# Fitting a nanobody to a bacterial RNA-binding protein

An exposed β-sheet poses a mixed chemical problem: a binder must cover nonpolar side chains while accommodating the charged and polar groups around them. Here the sheet belongs to an RNA-binding protein from Pseudomonadota, and the binder is a nanobody.

Target sequence: MAELWIGNVADDVTDEEIKEFLIRYGFPAFDEIQRVPGAGSRPAVLLTFNNVEPHSLRSLEGRVHNLFWKNRTINVNVVPPREEE

Starting nanobody: EVQLVESGGGLVQPGGSLRLSCAASGFTISTAIMGWFRQAPGQEREFVALIMRGNTVHDYSDSARGRFTISRDNAKNTVYLQMNSLKPEDTGVYFCAAERLSRGAKGLRFAYWGQGTQVTVSS

Modelled complex:
Amino acid sequence: MAELWIGNVADDVTDEEIKEFLIRYGFPAFDEIQRVPGAGSRPAVLLTFNNVEPHSLRSLEGRVHNLFWKNRTINVNVVPPREEE
Amino acid sequence: EVQLVESGGGLVQPGGSLRLSCAASGFTISTAIMGWFRQAPGQEREFVALIMRGNTVHDYSDSARGRFTISRDNAKNTVYLQMNSLKPEDTGVYFCAAERLSRGAKGLRFAYWGQGTQVTVSS
């Protein structure tokens, strides 16, 4: 399981637009999307890829990190894996 | 039981600095997304900063960027917010929050919150 954070994605950008954008840049389709509620000045999303290893996304991260998209410069980071509790 | 306890707030003059601490118990902060939020009187709670699982610093609000730094000390299970160049607009109650997704959860919800620490920036 892998997670990807995208900061500065406008809240009027649809889930489908985000999915199509990432697929265009070589990402697999995400399985879940979570909006950051109450973020106000800097809306963000957290994406979950159920059958993807984090290392598979790291090279793709650089393709989109700091890219200007939908009138904003987005920040894209692979979230470090969860440690066992 | 998960608990988050903030400290380090206080009264400071404009241009001053404060370092907030958030001591966590009942979970390991390296397994969570940790965040700082603030709320001024009569306003909605707003995002300030977050740090991803592990040691990676991820994001800040536009008002915080360049002035505030979020960090963590995994050995002390504590998250910090270093606030520099403070302005009266930064006045409010600062809350530490944690996201620990359970199986099947929908939406990013900071499920655990501290009680807050007051920061007042005034002459």

All structures are predicted, and each verdict on binding is computed from their interfaces rather than measured. Numbering runs sequentially along each chain, and CDR1 to CDR3 are the nanobody's binding loops. Each round changes the reference, the best design so far, and is compared with it.

## Round 1

Problem: What does Leu101Asp, in CDR3, do to the starting design?

Solution: It ranks lower and is dropped. Leu101 only grazes the target's Glu3 and Arg82, and the aspartate variant cannot be placed reliably. A carboxylate may be unwelcome near Glu3, but that is an inference.

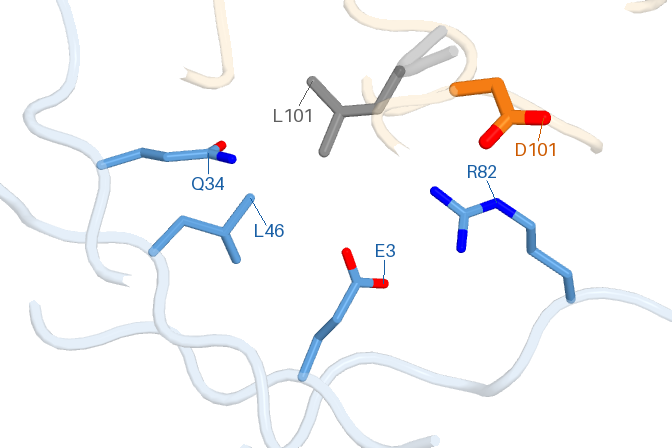
Leu101Asp is shown with the old side chain gray, the new one orange, and the target's Glu3, Gln34, Leu46 and Arg82 blue. Here and below, any dashes link polar atoms that lie close in one sampled model; a bond that most other predictions lack is treated as absent in the text.

## Round 2

Problem: How does Arg53Tyr, in CDR2, fare?

Solution: The ranking is about level, and the reference keeps arginine. Arg53 forms a salt bridge with the target's Glu3 and a hydrogen bond to its Pro80 backbone, but lies against the similarly charged Arg82. Tyrosine might remove attraction and repulsion together, though its position is too uncertain to tell.

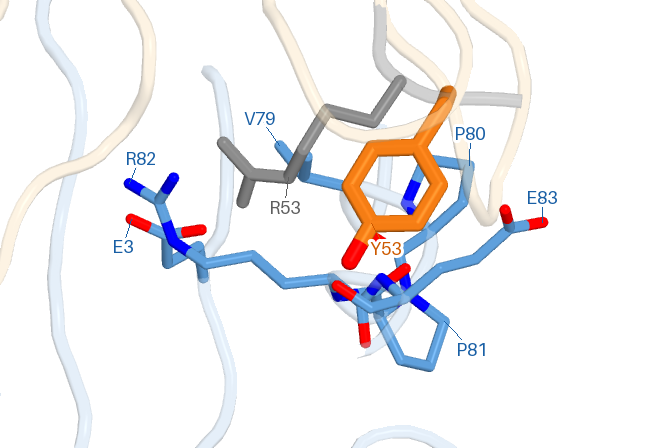
Arg53Tyr is laid onto the earlier design's pose, beside target residues Glu3, Pro80 and Arg82.

## Round 3

Problem: What follows when Thr31Asn in CDR1 joins Leu101Phe and Gly107Asn in CDR3?

Solution: The result is a predicted gain, and all three enter the reference. The old residues scarcely reach the target. Now Asn31 hydrogen-bonds to the target's Glu85 and Glu83 backbone, Phe101 rests against its Glu3 and Arg82, and Asn107 meets its Pro37.

Nearby, the binder's Ser102 backbone bonds to target Gln34, while binder Arg103 gains a salt bridge to Glu32 and a hydrogen bond to Asn50. No single change can take the credit.

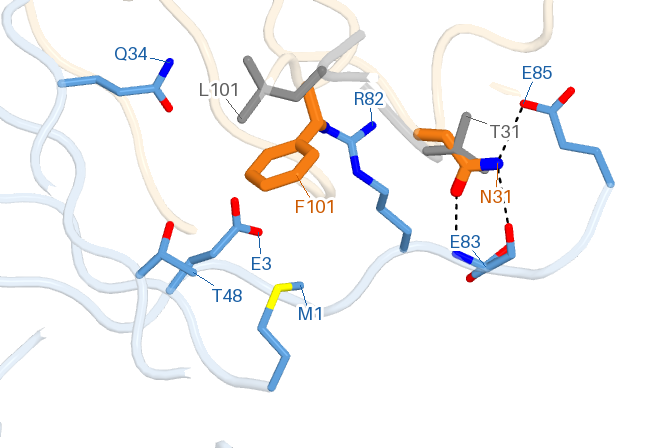
Leu101Phe and Thr31Asn appear with target residues including Glu3, Arg82, Glu83 and Glu85.

## Round 4

Problem: How do Asn31Asp in CDR1 and Gly104Lys and Leu108Gln in CDR3 perform together?

Solution: They rank lower, so the reference stands. In it, Asn31 bonds to the target's acidic tail, the Gly104 backbone bonds to target Glu32, and Leu108 covers target Val36. An acid facing acids or an amide on a nonpolar patch could be costly, but the variant has no dependable pose and the causes cannot be separated.

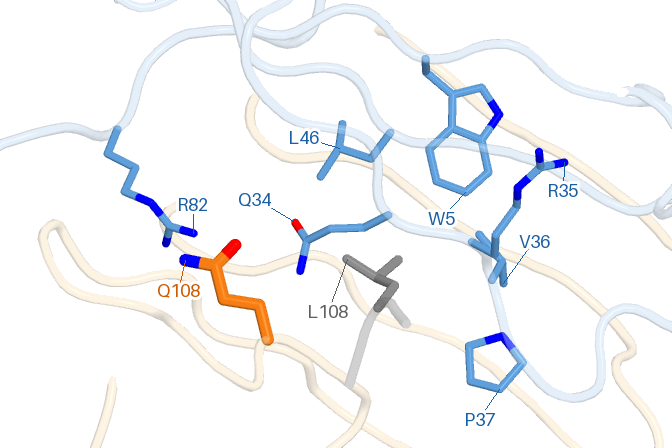
Leu108Gln is overlaid on the earlier design's pose, near the target's Gln34, Arg35 and Val36.

## Round 5

Problem: What comes of combining Phe101Tyr, Gly104Pro and Asn107Ser within CDR3?

Solution: The predicted loss is large, and none is kept. Tyrosine adds a hydroxyl to the ring beside target Glu3 and Arg82, and serine shortens the side chain at target Pro37. Proline constrains a backbone that bonds to target Glu32 and removes its amide hydrogen. That makes proline a plausible suspect, though no reliable structure confirms it.

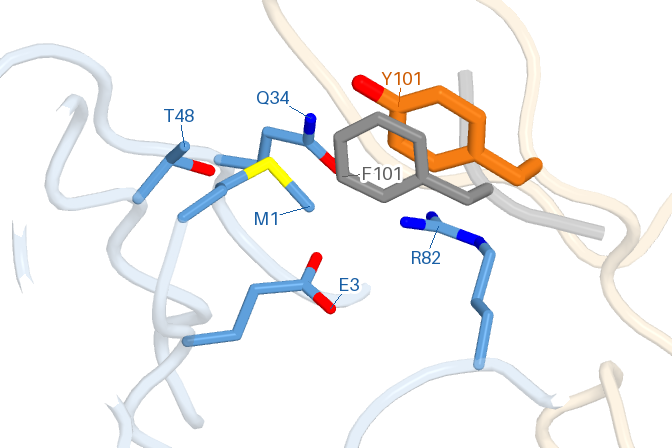
Phe101Tyr is drawn among the target's Met1, Glu3, Gln34, Thr48 and Arg82.

## Round 6

Problem: Where does Leu108Val, in CDR3, leave the design?

Solution: It ranks about the same, and leucine stays. Both residues pair backbone to backbone with the target's Arg35 and lean on its Val36, and valine also touches Gln34. Either aliphatic side chain seems adequate at this strand.

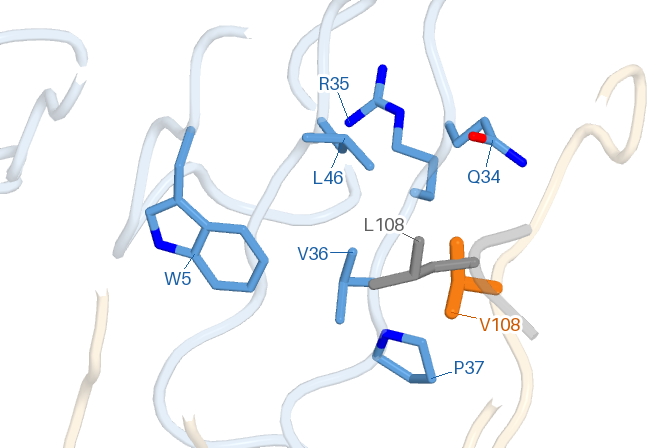
Leu108Val sits beside target residues Gln34, Arg35 and Val36.

## Round 7

Problem: What is the effect of Asn107Val, also in CDR3?

Solution: This variant ranks higher and becomes the reference. Like asparagine, valine lies against the target's Pro37, whose nonpolar ring probably suits a hydrocarbon better than an amide. The binder's Met52 and Phe101 also reach target Leu46, although its Arg103 loses the hydrogen bond to Asn50.

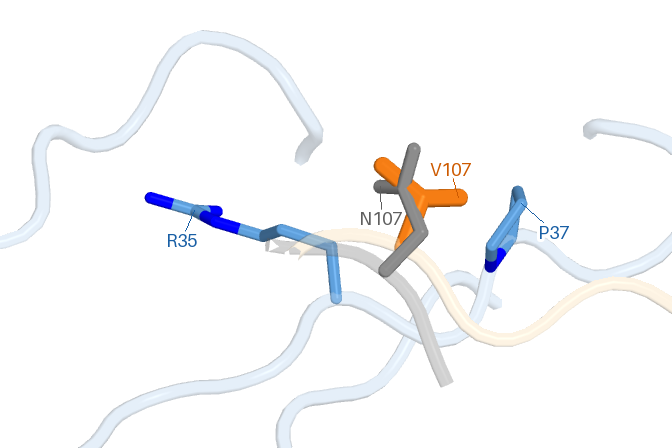
Asn107Val is shown with the target's Arg35 and Pro37.

## Round 8

Problem: What happens with Leu50Pro, at the start of CDR2?

Solution: It ranks far lower, so leucine remains. Both side chains touch the target's Trp5, and that contact does not explain the result. Proline may distort the strand leading into CDR2. Several contacts do rearrange, with binder Met52 leaving target Leu46.

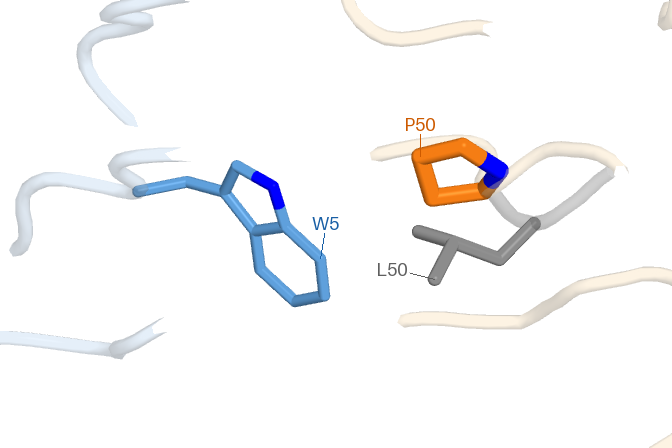
Leu50Pro appears next to the target's Trp5.

## Round 9

Problem: How does the design respond to Met52Phe in CDR2?

Solution: A predicted gain carries Phe52 into the reference. It touches the same target residues as methionine: Trp5, Leu46 and Val79. A broad, rigid ring plausibly covers this hydrophobic patch better than a flexible chain does. Among other adjustments, the binder's Ile33 now meets Trp5, and its Phe101 loses contact with target Arg82.

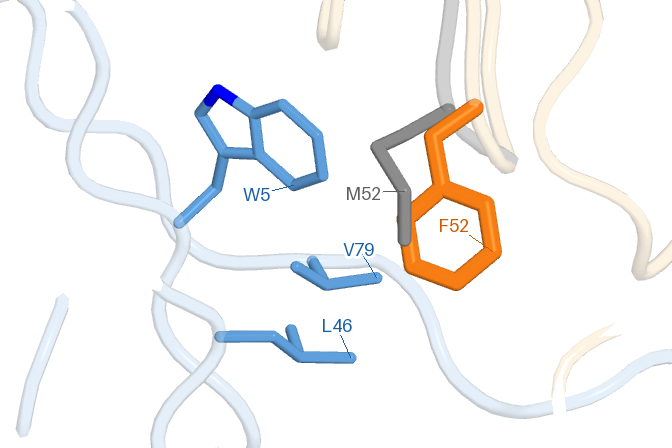
Met52Phe is drawn with target residues Trp5, Leu46 and Val79.

## Round 10

Problem: What does Leu108His do in CDR3?

Solution: It brings a large predicted loss and is set aside. Leu108 lies over the target's Gln34 and Val36 and pairs with its Arg35 backbone. Histidine holds no lasting contact, and the nanobody shifts on the target. Since valine is tolerated here, the ring's polarity or shape is the likely difficulty.

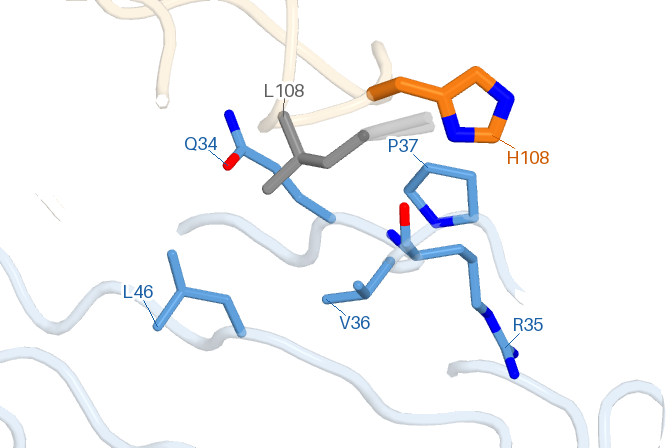
Leu108His is seen against the target's Gln34, Arg35, Val36, Pro37 and Leu46.

## Round 11

Problem: How does Leu50Asp, in CDR2, compare with the reference?

Solution: It ranks lower and is not kept. Aspartate gives up leucine's contact with target Trp5 and finds no stable replacement. The bond from the binder's Gly104 backbone to target Glu32 also disappears. A short, charged side chain is probably a poor cover for an indole ring.

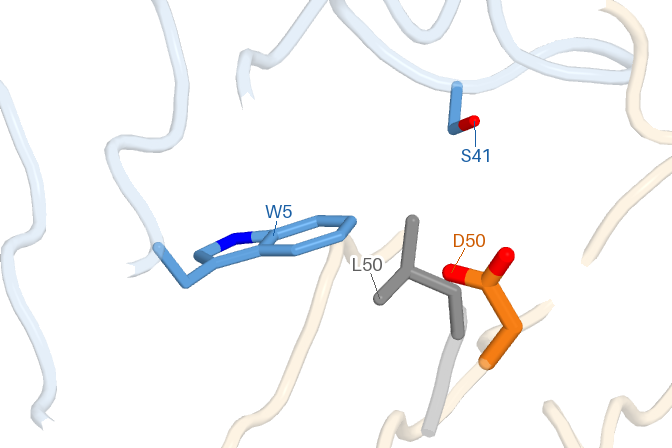
Leu50Asp is shown near target residues Trp5 and Ser41.

## Round 12

Problem: What results from Phe101Val in CDR3?

Solution: The design ranks higher, and Val101 joins the reference. Phenylalanine rests on the target's Leu46, whereas valine only brushes Leu46 and Gln34, so direct contact does not account for the gain. The smaller residue may let the loop settle differently: binder Arg103 trades target Met1 and a salt bridge with Glu3 for Thr48 and a salt bridge with Glu32.

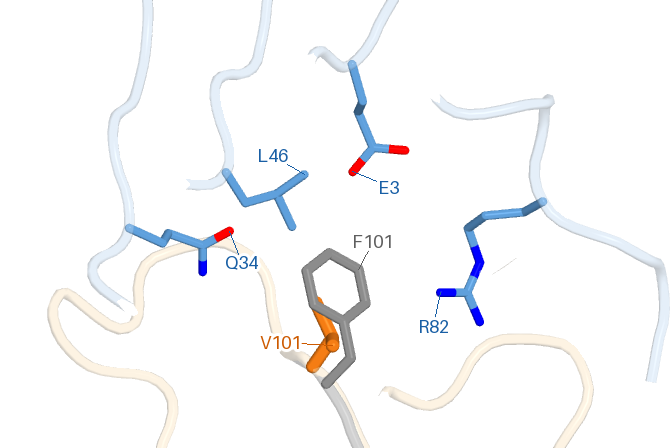
Phe101Val appears among the target's Glu3, Gln34, Leu46 and Arg82.

## Round 13

Problem: Where does Arg53Trp, in CDR2, rank?

Solution: Far lower, which leaves arginine in place. Tryptophan keeps the hydrogen bond to the target's Pro80 backbone and still touches Val79 and Arg82, but loses the Glu3 salt bridge. Charge alone is an unlikely explanation, because tyrosine ranks level in an earlier background. The bulkier ring may disturb its surroundings, as binder Ile33 parts from target Trp5 and Val36.

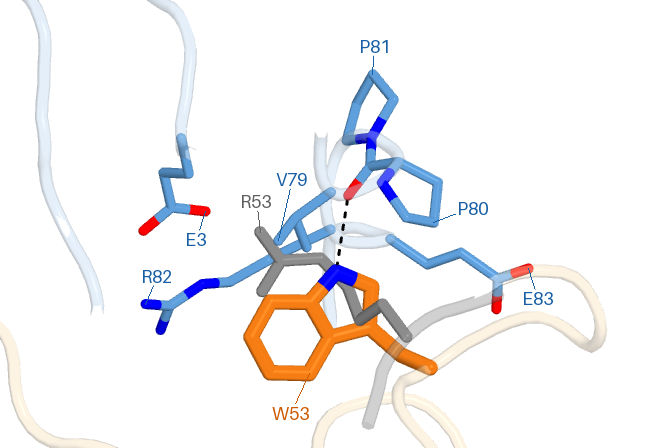
Arg53Trp is drawn with the target's Glu3 and its stretch from Val79 to Glu83.

## Round 14

Problem: What follows from Ile33Ala in CDR1?

Solution: There is a predicted loss, and the reference is unchanged. Ile33 spans the target's Trp5 and Val36, while alanine makes no persistent contact. A methyl group appears too short to reach them.

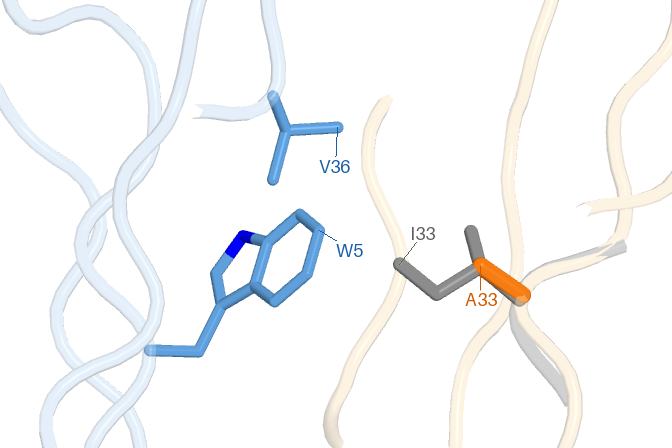
Ile33Ala is shown beside target residues Trp5 and Val36.

## Round 15

Problem: What does Ile33Pro do at the same CDR1 position?

Solution: This change ranks far lower and is discarded. Like alanine, proline fails to hold the target's Trp5 and Val36. The contacts do not explain its greater cost, which may come from backbone strain.

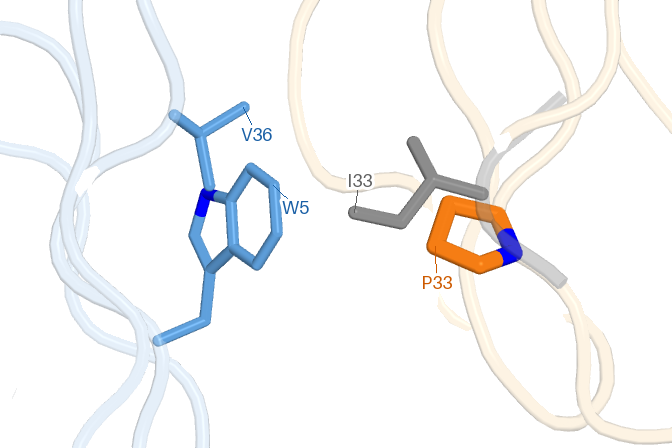
Ile33Pro is pictured with the target's Trp5 and Val36.

## Round 16

Problem: How does Asn31Lys, in CDR1, turn out?

Solution: The outcome is a large predicted loss, so asparagine stays. Asn31 nestles against the target's Arg82 and Glu83 and hydrogen-bonds to the Glu83 backbone and to Glu85. Lysine loses those bonds and only skims Arg82 and Glu83. Although the tail is acidic, a short amide seems to fit better than a long cation, which Arg82 may also repel.

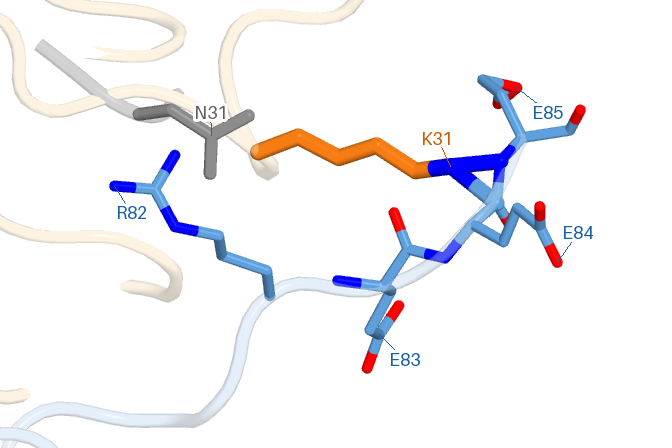
Asn31Lys appears alongside the target's Arg82, Glu83, Glu84 and Glu85.

## The resulting design

The best design overall is the reference from round 12, which ranks far higher than the start. It carries Thr31Asn, Met52Phe, Leu101Val and Gly107Val, and its interface is predicted with confidence.

Final sequence: EVQLVESGGGLVQPGGSLRLSCAASGFTISNAIMGWFRQAPGQEREFVALIFRGNTVHDYSDSARGRFTISRDNAKNTVYLQMNSLKPEDTGVYFCAAERVSRGAKVLRFAYWGQGTQVTVSS

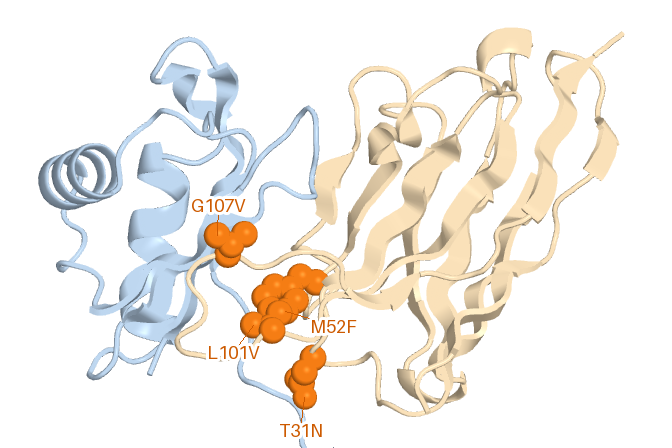
The whole final complex shows the target in pale blue and the binder in pale orange, with side chains that differ from the start as orange spheres.

## What this target wants from a binder

The predictions favor nonpolar cover for the target's Trp5, Val36, Leu46 and Val79. The binder supplies it with aliphatic Ile33 and Leu50, aromatic Phe52, and leucine or valine at 108. In CDR3 they also favor valine at 107, against target Pro37, and valine over phenylalanine at 101. That loop's backbone hydrogen-bonds to the target's Glu32, Gln34 and Arg35.

Around this center, the modelled binder makes specific polar contacts. Its Asn31 offers a short amide to the target's tail, while its Arg53, Arg103 and Asp59 form salt bridges with target Glu3, Glu32 and Arg42, respectively. The last two pairs are not tested directly, and the first may be dispensable.

The predictions disfavor proline at binder positions 33 and 50, alanine at 33, aspartate at 50 or 101, histidine at 108, tryptophan at 53 and lysine at 31.